Biochemist: A binder at this site has to cover exposed hydrophobic side chains while satisfying the charges and backbone groups around them. The target is Syd, a SecY-interacting protein from Eubacteriales.

Its sequence is: MSMKEAFDAFFEEMTQNWLQKRGIPPQAPCNEKRRPTGLFLLETLNDKGYAQWSPKEQESKVDFKEIENKLGFSIHPQIKEFLSTYWFLPLDGIIHTTSGEVELRLSGLTMYTNIEERIKSSFNSEGTHYLTDHKYFLIGTFCSIGGDDSFLVQVNNDTGEVTAVEVMDKVSIKLANSIEELLRNMKGIW

The starting nanobody is: QVQLVESGGGLVQAGGSLRLSCAASGFTSPPYYTWWYRQAPGKEREWVAAINLKRGSTWYADSVKGRFTISRDNAKNTVYLQMNSLKPEDTAVYYCNVYADVDVRTQGSYWGQGTQVTVSA

This is the structural model for those sequences.
Amino acid sequence: MSMKEAFDAFFEEMTQNWLQKRGIPPQAPCNEKRRPTGLFLLETLNDKGYAQWSPKEQESKVDFKEIENKLGFSIHPQIKEFLSTYWFLPLDGIIHTTSGEVELRLSGLTMYTNIEERIKSSFNSEGTHYLTDHKYFLIGTFCSIGGDDSFLVQVNNDTGEVTAVEVMDKVSIKLANSIEELLRNMKGIW
Amino acid sequence: QVQLVESGGGLVQAGGSLRLSCAASGFTSPPYYTWWYRQAPGKEREWVAAINLKRGSTWYADSVKGRFTISRDNAKNTVYLQMNSLKPEDTAVYYCNVYADVDVRTQGSYWGQGTQVTVSA
Repeated sequence: MSMKEAFDAFFEEMTQNWLQKRGIPPQAPCNEKRRPTGLFLLETLNDKGYAQWSPKEQESKVDFKEIENKLGFSIHPQIKEFLSTYWFLPLDGIIHTTSGEVELRLSGLTMYTNIEERIKSSFNSEGTHYLTDHKYFLIGTFCSIGGDDSFLVQVNNDTGEVTAVEVMDKVSIKLANSIEELLRNMKGIW
Repeated sequence: QVQLVESGGGLVQAGGSLRLSCAASGFTSPPYYTWWYRQAPGKEREWVAAINLKRGSTWYADSVKGRFTISRDNAKNTVYLQMNSLKPEDTAVYYCNVYADVDVRTQGSYWGQGTQVTVSA
């Protein structure tokens, strides 16, 4: 099953939930940093600062080989596919696990993102006690399990496994076997 | 713009105290962790203390445990490092560090410029 099919399934479900529950298409805050992304329908910007948005399929190829050569390590294929399929705002969703319901946000990606810098920061080799050594890719910065929102979402660069992690206590909870599986199992929040 | 500003450094005699501050702005959501590191001349940067900004849990390097206390004021987006019973070996530039999403364009590890702490014998 392809990463694109997983994204398409998530986006379709998210859109249906918004239309059914709110009577409007998906909206997001449209601040000055987000406006240049090209993901907003700007004529829908309202007085609360929200506008309609949609993901956009990437058309240019990302040269991961050049990036890997500069970084000195290989990037898991699921991470490469995640970073090269769509441009999108942060994705909010809920997933059911054996540890219960997990609410999470996957970080967004836009055409103005420097992909190399995003990869560097998401492998976070500086300043964090847990995330140094390029073993884990930080895919989301919000994760709540049973009301405990102290978790982050990461991907194992060797296996593609997705986990919720509390970094300093080294507590982790498996969310999915791959990013593709995570996206298929996420229910979009409206 | 993302900004981390350390303050509170200075010259102090051994046995004295200082309180460092790390004020954060320009993030779209609060960082989950703030770390303090220090670097003495000619030495590698070493981790000193950490706080989870959601739970308030704290961690300390063995070399400072019992003498340093990290705390937060979430309303001011500021983290503090209270340093008591200071020793000459605590002399270093102290840096705060966070990892966060700023916007859909950027996420990453952010460092302040550092604040000098000098402890005289």

Structural biologist: All structures and effects here come from computed predictions, not measurements. Numbering runs sequentially along each chain, rather than by an antibody scheme. Each variant is compared with the parent sequence, the best design so far, and is dropped unless it improves on it.

Biochemist: Take Y99→E, V104→P and Q107→R in CDR3. Y99 rests on Syd's L138 and T141, V104 on its L89, P90 and T110, and Q107 hydrogen-bonds to its S107, S121, S122 and L138. Is predicted binding weaker or stronger?

Structural biologist: Weaker, most likely, with no reliable pose. Proline cannot donate a backbone hydrogen bond, and the new charges may suit this largely neutral patch poorly.

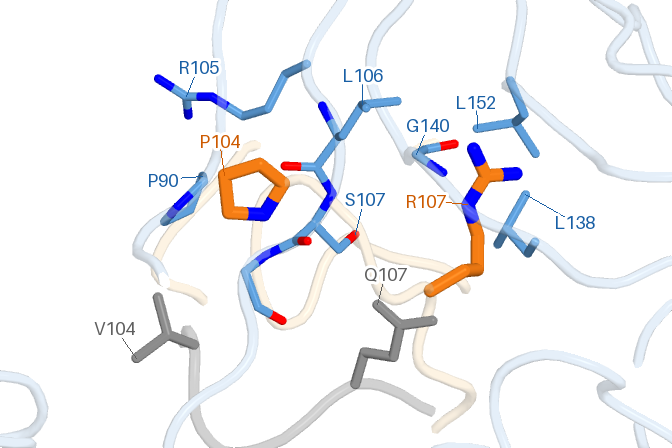
Q107→R and V104→P overlaid on the earlier pose near Syd's P90, S107 and L138, with old side chains gray, new ones orange and target residues blue. The close-ups each come from a single predicted structure, whose polar contacts are dashed; some don't hold up in repeat predictions, and the text doesn't count them.

Biochemist: Y32 in CDR1 lies against Syd's T141, F142 and L152, and D103 in CDR3 pairs with its R34. Following Y32→V and D103→N, how does the binder compare?

Structural biologist: It is predicted to bind better and becomes the parent sequence. V32 meets Syd's S150 and L152, and N103 its R35. A smaller side chain at 32 may let CDR1 settle more comfortably, though either mutation could be responsible.

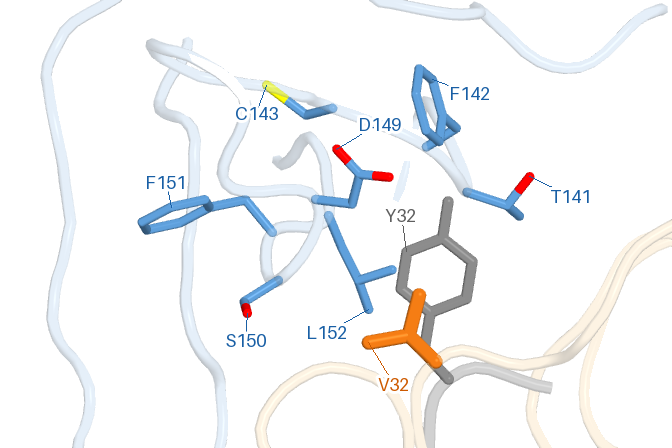
Y32→V beside Syd's T141, F142, S150 and L152.

Biochemist: I need a binder at least as good as that parent. Does P30→G with Y99→E and Q107→R clear the bar? P30 in CDR1 has no stable contact, while Y99 and Q107 both hydrogen-bond to Syd's S121.

Structural biologist: No, the prediction falls far short, without a dependable pose. V104 is intact this time, so suspicion falls on the recurring charged pair, although glycine may also loosen CDR1.

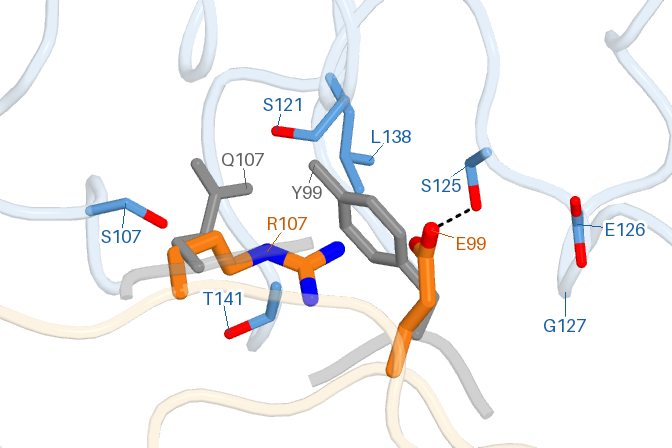
Q107→R and Y99→E near Syd's S107, S121 and L138.

Biochemist: Rate N52→S, D101→N and S109→V: helps, hurts or neutral? N52 in CDR2 grazes Syd's S150 and E166. In CDR3, D101 hydrogen-bonds to Syd's S107 and T141, and S109 brushes its E126.

Structural biologist: It hurts predicted binding badly, and the placement becomes uncertain. Asparagine accepts hydrogen bonds less strongly than aspartate, so D101 is a plausible culprit.

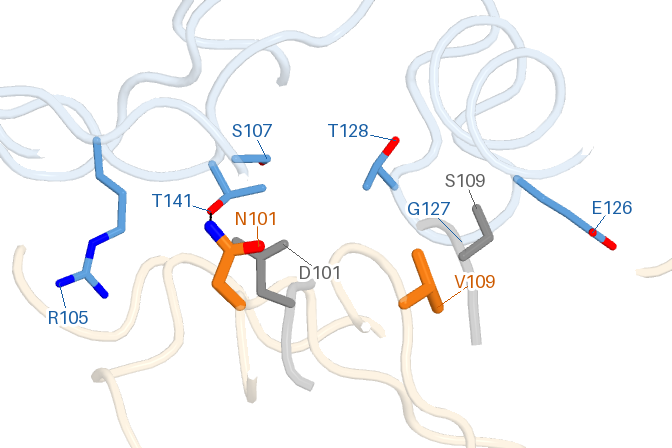
D101→N and S109→V near Syd's S107, T141 and E126.

Biochemist: Y33 in CDR1 lies against Syd's L152 and M168 and hydrogen-bonds to its E166 and the V167 backbone. Is Y33→W, with N52→D at that lightly touching position, better, worse or the same?

Structural biologist: Much worse in the prediction, with no trustworthy pose. Tryptophan is bulkier and lacks the hydroxyl, while D52 could repel Syd's E166.

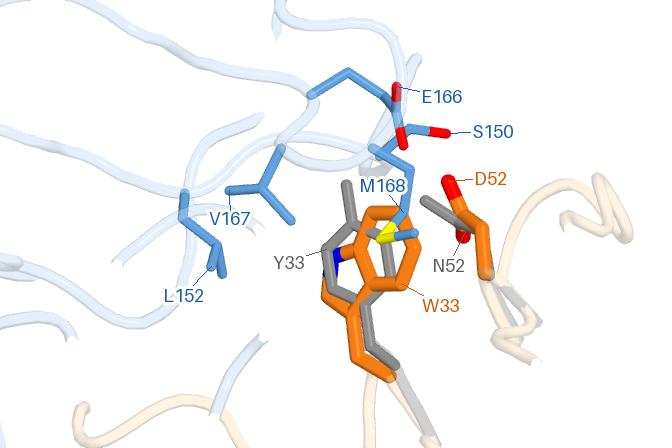
Y33→W and N52→D overlaid on the earlier pose near Syd's L152, E166 and V167.

Biochemist: Determine whether Y33→K with W59→I retains, exceeds or falls short of the parent's binding. W59 in CDR2 covers Syd's M168 and hydrogen-bonds to its D169.

Structural biologist: It is expected to fall far short, and no convincing pose emerges. Lysine might pair with Syd's E166, but removing both rings probably costs too much packing around its M168.

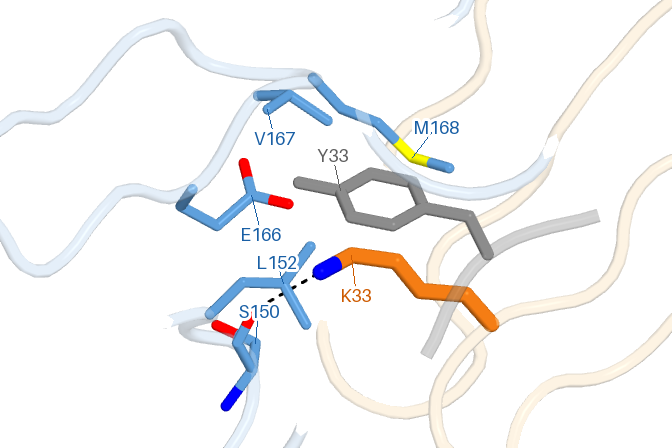
Y33→K near Syd's L152, E166 and M168.

Biochemist: Would Y33→F with N52→L bind more weakly or more strongly? Both original residues touch Syd's E166.

Structural biologist: Far more weakly, by prediction, with the pose unresolved. Phenylalanine keeps the ring but loses the hydroxyl, and leucine is also nonpolar, which may leave that carboxylate covered without a partner.

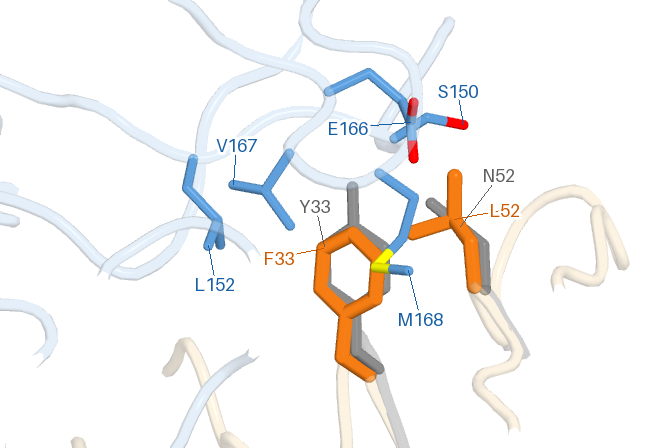
Y33→F and N52→L overlaid on the earlier pose near Syd's S150, L152 and E166.

Biochemist: K54 in CDR2 rests on Syd's D149 and S150, and G108 in CDR3 skims its S121. Following Y33→R, K54→D and G108→Q, how does the binder compare?

Structural biologist: Its computed binding is much worse, with no secure placement. Arginine probably cannot reproduce the tyrosine's fit, and D54 would put acid beside acid at Syd's D149.

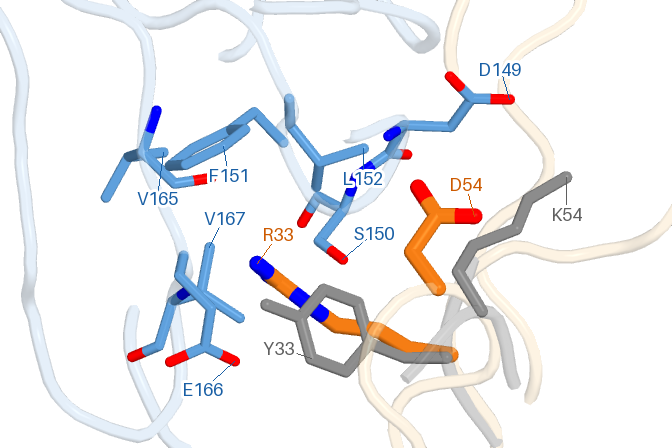
Y33→R and K54→D overlaid on the earlier pose near Syd's D149, L152 and E166.

Biochemist: Does Y99→Q, V102→E and Q107→S at least match the parent? Y99 covers Syd's L138, V102 in CDR3 grazes its R35, and Q107 hydrogen-bonds to its R118 and S122.

Structural biologist: No, it is predicted to miss by a wide margin and lacks a reliable pose. Serine may be too short to reach Q107's partners, and glutamine at 99 gives up hydrophobic surface.

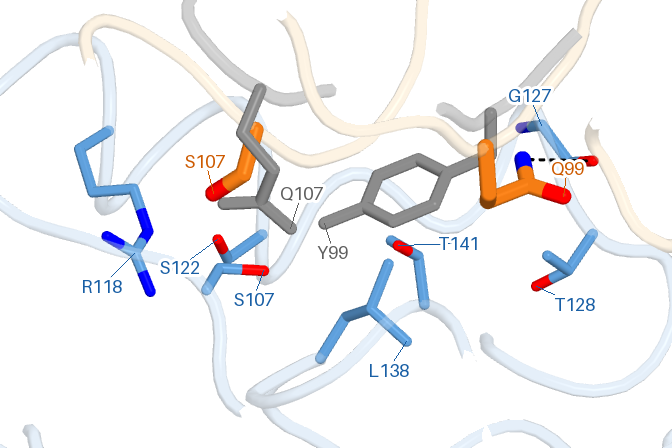
Q107→S and Y99→Q near Syd's R118, S122 and L138.

Biochemist: Rate Y33→R, N97→H and S109→K. Y33 bonds to Syd's E166, while N97 and S109 in CDR3 only brush its T128 and E126.

Structural biologist: It hurts severely in the prediction, leaving no credible pose. Losing Y33 is the likeliest cause, since the other positions make so little contact.

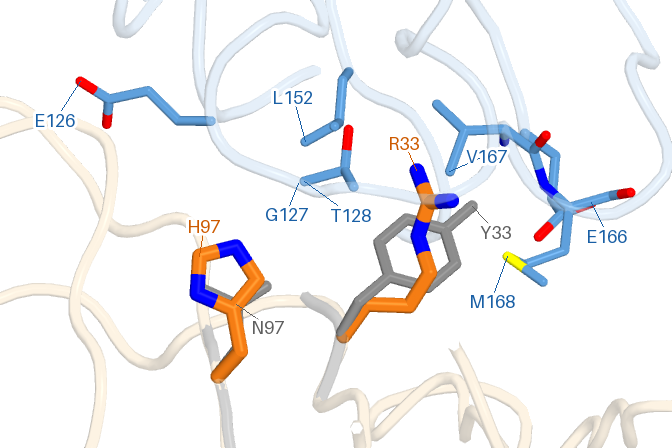
Y33→R and N97→H overlaid on the earlier pose near Syd's T128, L152 and E166.

Biochemist: Is K54→N, Y99→I and N103→D better, worse or the same? K54 touches Syd's D149, Y99 its S121, L138 and T141, and N103 its R35.

Structural biologist: Better, as predicted, so this becomes the parent sequence. N54 hydrogen-bonds to the backbone of Syd's D149, and the restored D103 forms a salt bridge with its R35. I99 touches Syd's S125, while Q107 gains packing against its L138, perhaps using room the tyrosine vacates. The gain belongs to the combination.

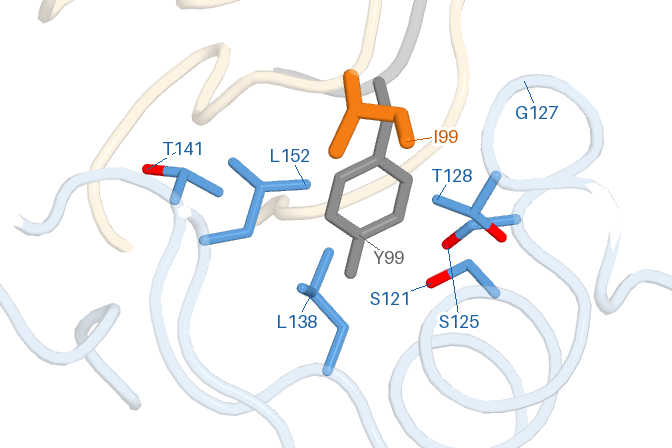
Y99→I near Syd's S121, S125 and L138.

Biochemist: Y33 now also bonds to Syd's S150 backbone, N54 holds its D149, and the binder's R105 in CDR3 lies on Syd's T110 and Y112. Does Y33→L, N54→Y and R105→P retain, exceed or fall short of this parent's binding?

Structural biologist: It falls far short in the model, and the binder shifts. L33 keeps only Syd's L152, Y54 moves to its F142, and P105 has no lasting contact. Lost hydrogen bonds at all three positions probably contribute.

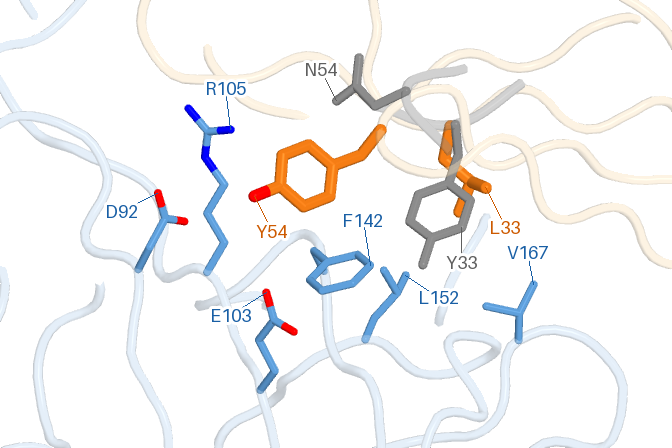
Y33→L and N54→Y near Syd's F142, L152 and V167, with the old binder overlaid on the new pose.

Biochemist: Would V32→I, A100→P and G108→S weaken or strengthen binding? V32 sits on Syd's S150 and L152, while A100 and G108 in CDR3 skim its T141 and S121.

Structural biologist: Weaken it greatly, the prediction suggests, with no settled pose. The contacts alone do not explain this; adding proline and removing glycine may distort CDR3.

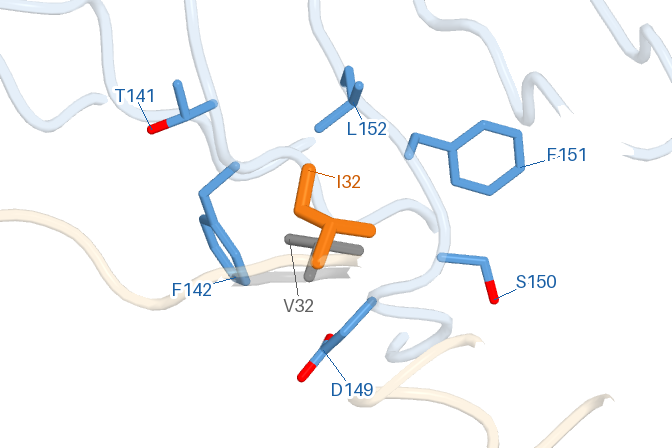
V32→I overlaid on the earlier pose near Syd's F142, S150 and L152.

Biochemist: Y33 bonds to Syd's E166, and D101 to its S107 and T141. Following Y33→G and D101→N, how does the binder compare?

Structural biologist: It is predicted to bind far worse and cannot be placed reliably. Glycine removes the whole side chain, and asparagine may weaken a second anchor.

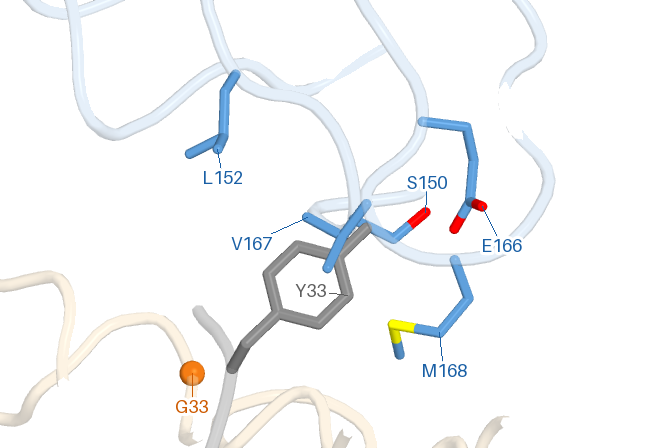
Y33→G near Syd's L152, E166 and V167.

Biochemist: Does Y33→F, R105→H and Q107→E clear the parent's bar? Besides Y33's contacts, the binder's R105 bonds to Syd's T113, and Q107 to its S107, S122 and L138 backbone.

Structural biologist: No, computed binding is far poorer and the pose moves. F33 still touches Syd's L152 and V167 but makes no hydrogen bonds, while H105 and E107 hardly reach the target. Glutamate resembles glutamine in shape but lacks its side-chain donor, which may matter here.

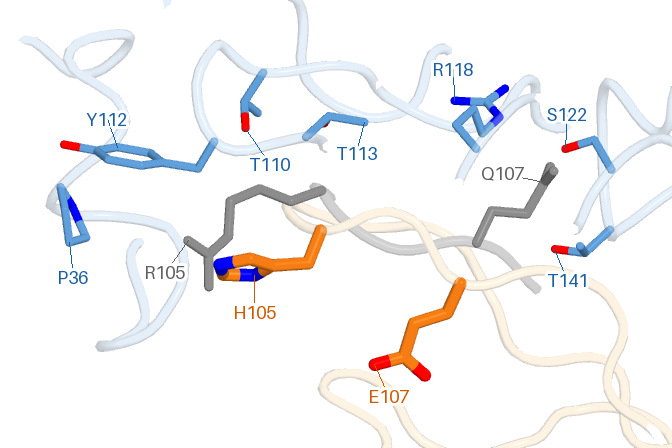
Q107→E and R105→H near Syd's Y112, T113, R118 and S122.

Biochemist: Rate S29→Y, Y33→W and S109→R. S29 in CDR1 grazes Syd's R105 and T141, Y33 lies on its L152, and S109 brushes its S125 and E126.

Structural biologist: It hurts greatly in the prediction, with a displaced pose. Y29 finds no steady partner, and R109 touches Syd's T128. W33 rests on Syd's D149, S150 and V167 without hydrogen bonds, suggesting that a larger ring cannot stand in for tyrosine.

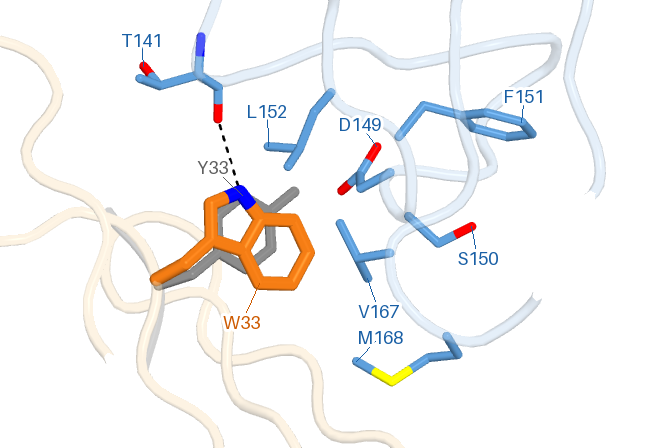
Y33→W near Syd's D149, S150 and V167, with the old binder overlaid on the new pose.

Biochemist: Is R55→D, V104→L and R105→E better, worse or the same? R55 in CDR2 pairs with Syd's D148, V104 fits against its L89 and P90, and the binder's R105 lies near Syd's like-charged R35.

Structural biologist: Much worse by prediction, with no dependable pose. Any relief of repulsion at 105 seems outweighed, perhaps by D55 facing another acid or leucine crowding the valine's niche.

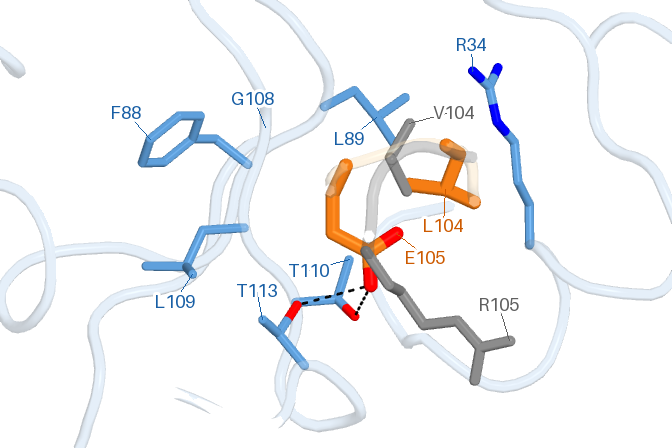
R105→E and V104→L near Syd's R34, L89 and T110.

Biochemist: Determine whether S29→G with W59→S retains, exceeds or falls short of the parent's binding. S29 scarcely touches Syd, while W59 spans its E166, M168 and D169.

Structural biologist: It is predicted to fall far short. G29 has no stable contact, S59 only grazes Syd's M168, and the binder's W47 loses that methionine too. Losing the broad indole is the probable cause.

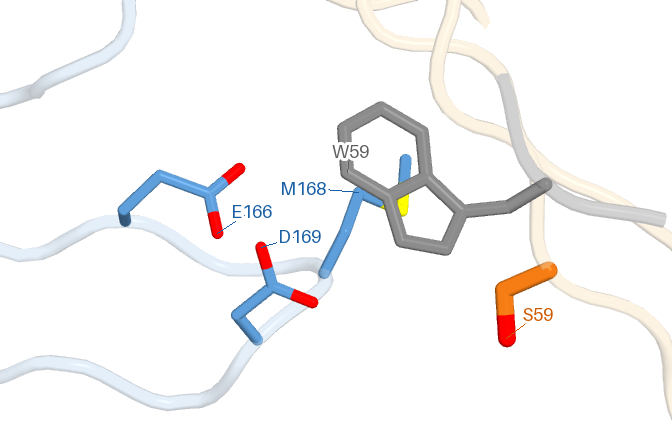
W59→S near Syd's E166, M168 and D169.

Biochemist: Which design is best overall?

Structural biologist: The one carrying Y32→V, K54→N and Y99→I, with D103 back as it began. Its predicted binding is far better than the starting design's, with moderate confidence in the interface.

Its sequence is: QVQLVESGGGLVQAGGSLRLSCAASGFTSPPVYTWWYRQAPGKEREWVAAINLNRGSTWYADSVKGRFTISRDNAKNTVYLQMNSLKPEDTAVYYCNVIADVDVRTQGSYWGQGTQVTVSA

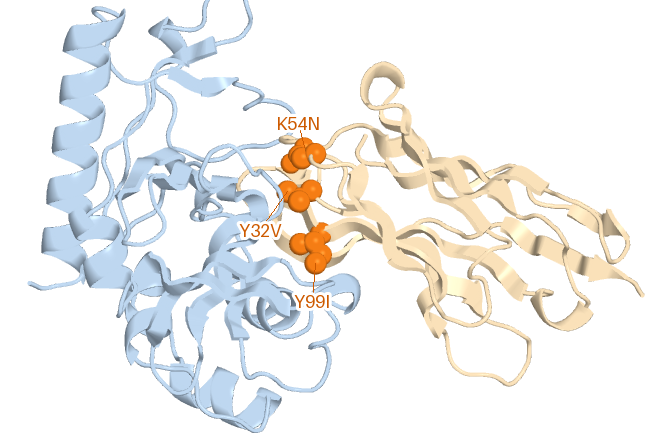
The final complex, with Syd pale blue, the binder pale orange and side chains that differ from the start as orange spheres.

Biochemist: What does this target want from a binder?

Structural biologist: The predictions favor tyrosine at 33, with its ring on Syd's L152 and its hydroxyl near E166. Every replacement fares badly, though none is tested alone. Around Syd's M168 they favor the binder's tryptophans, W35, W47 and W59. In CDR3, D101 and Q107 supply hydrogen bonds, V104 fills a small hydrophobic niche, and R105 lies along Syd's Y112. At the edges, the binder's R45, R55 and D103 pair with Syd's E126, D148 and R35, respectively.

Compact hydrophobic residues at 32 and 99 and a neutral amide at 54 are favored in combination. The predictions argue against stripping the aromatic side chains at 33 and 59, adding acids beside Syd's acidic loop, charging 99 or 107, and putting proline into CDR3.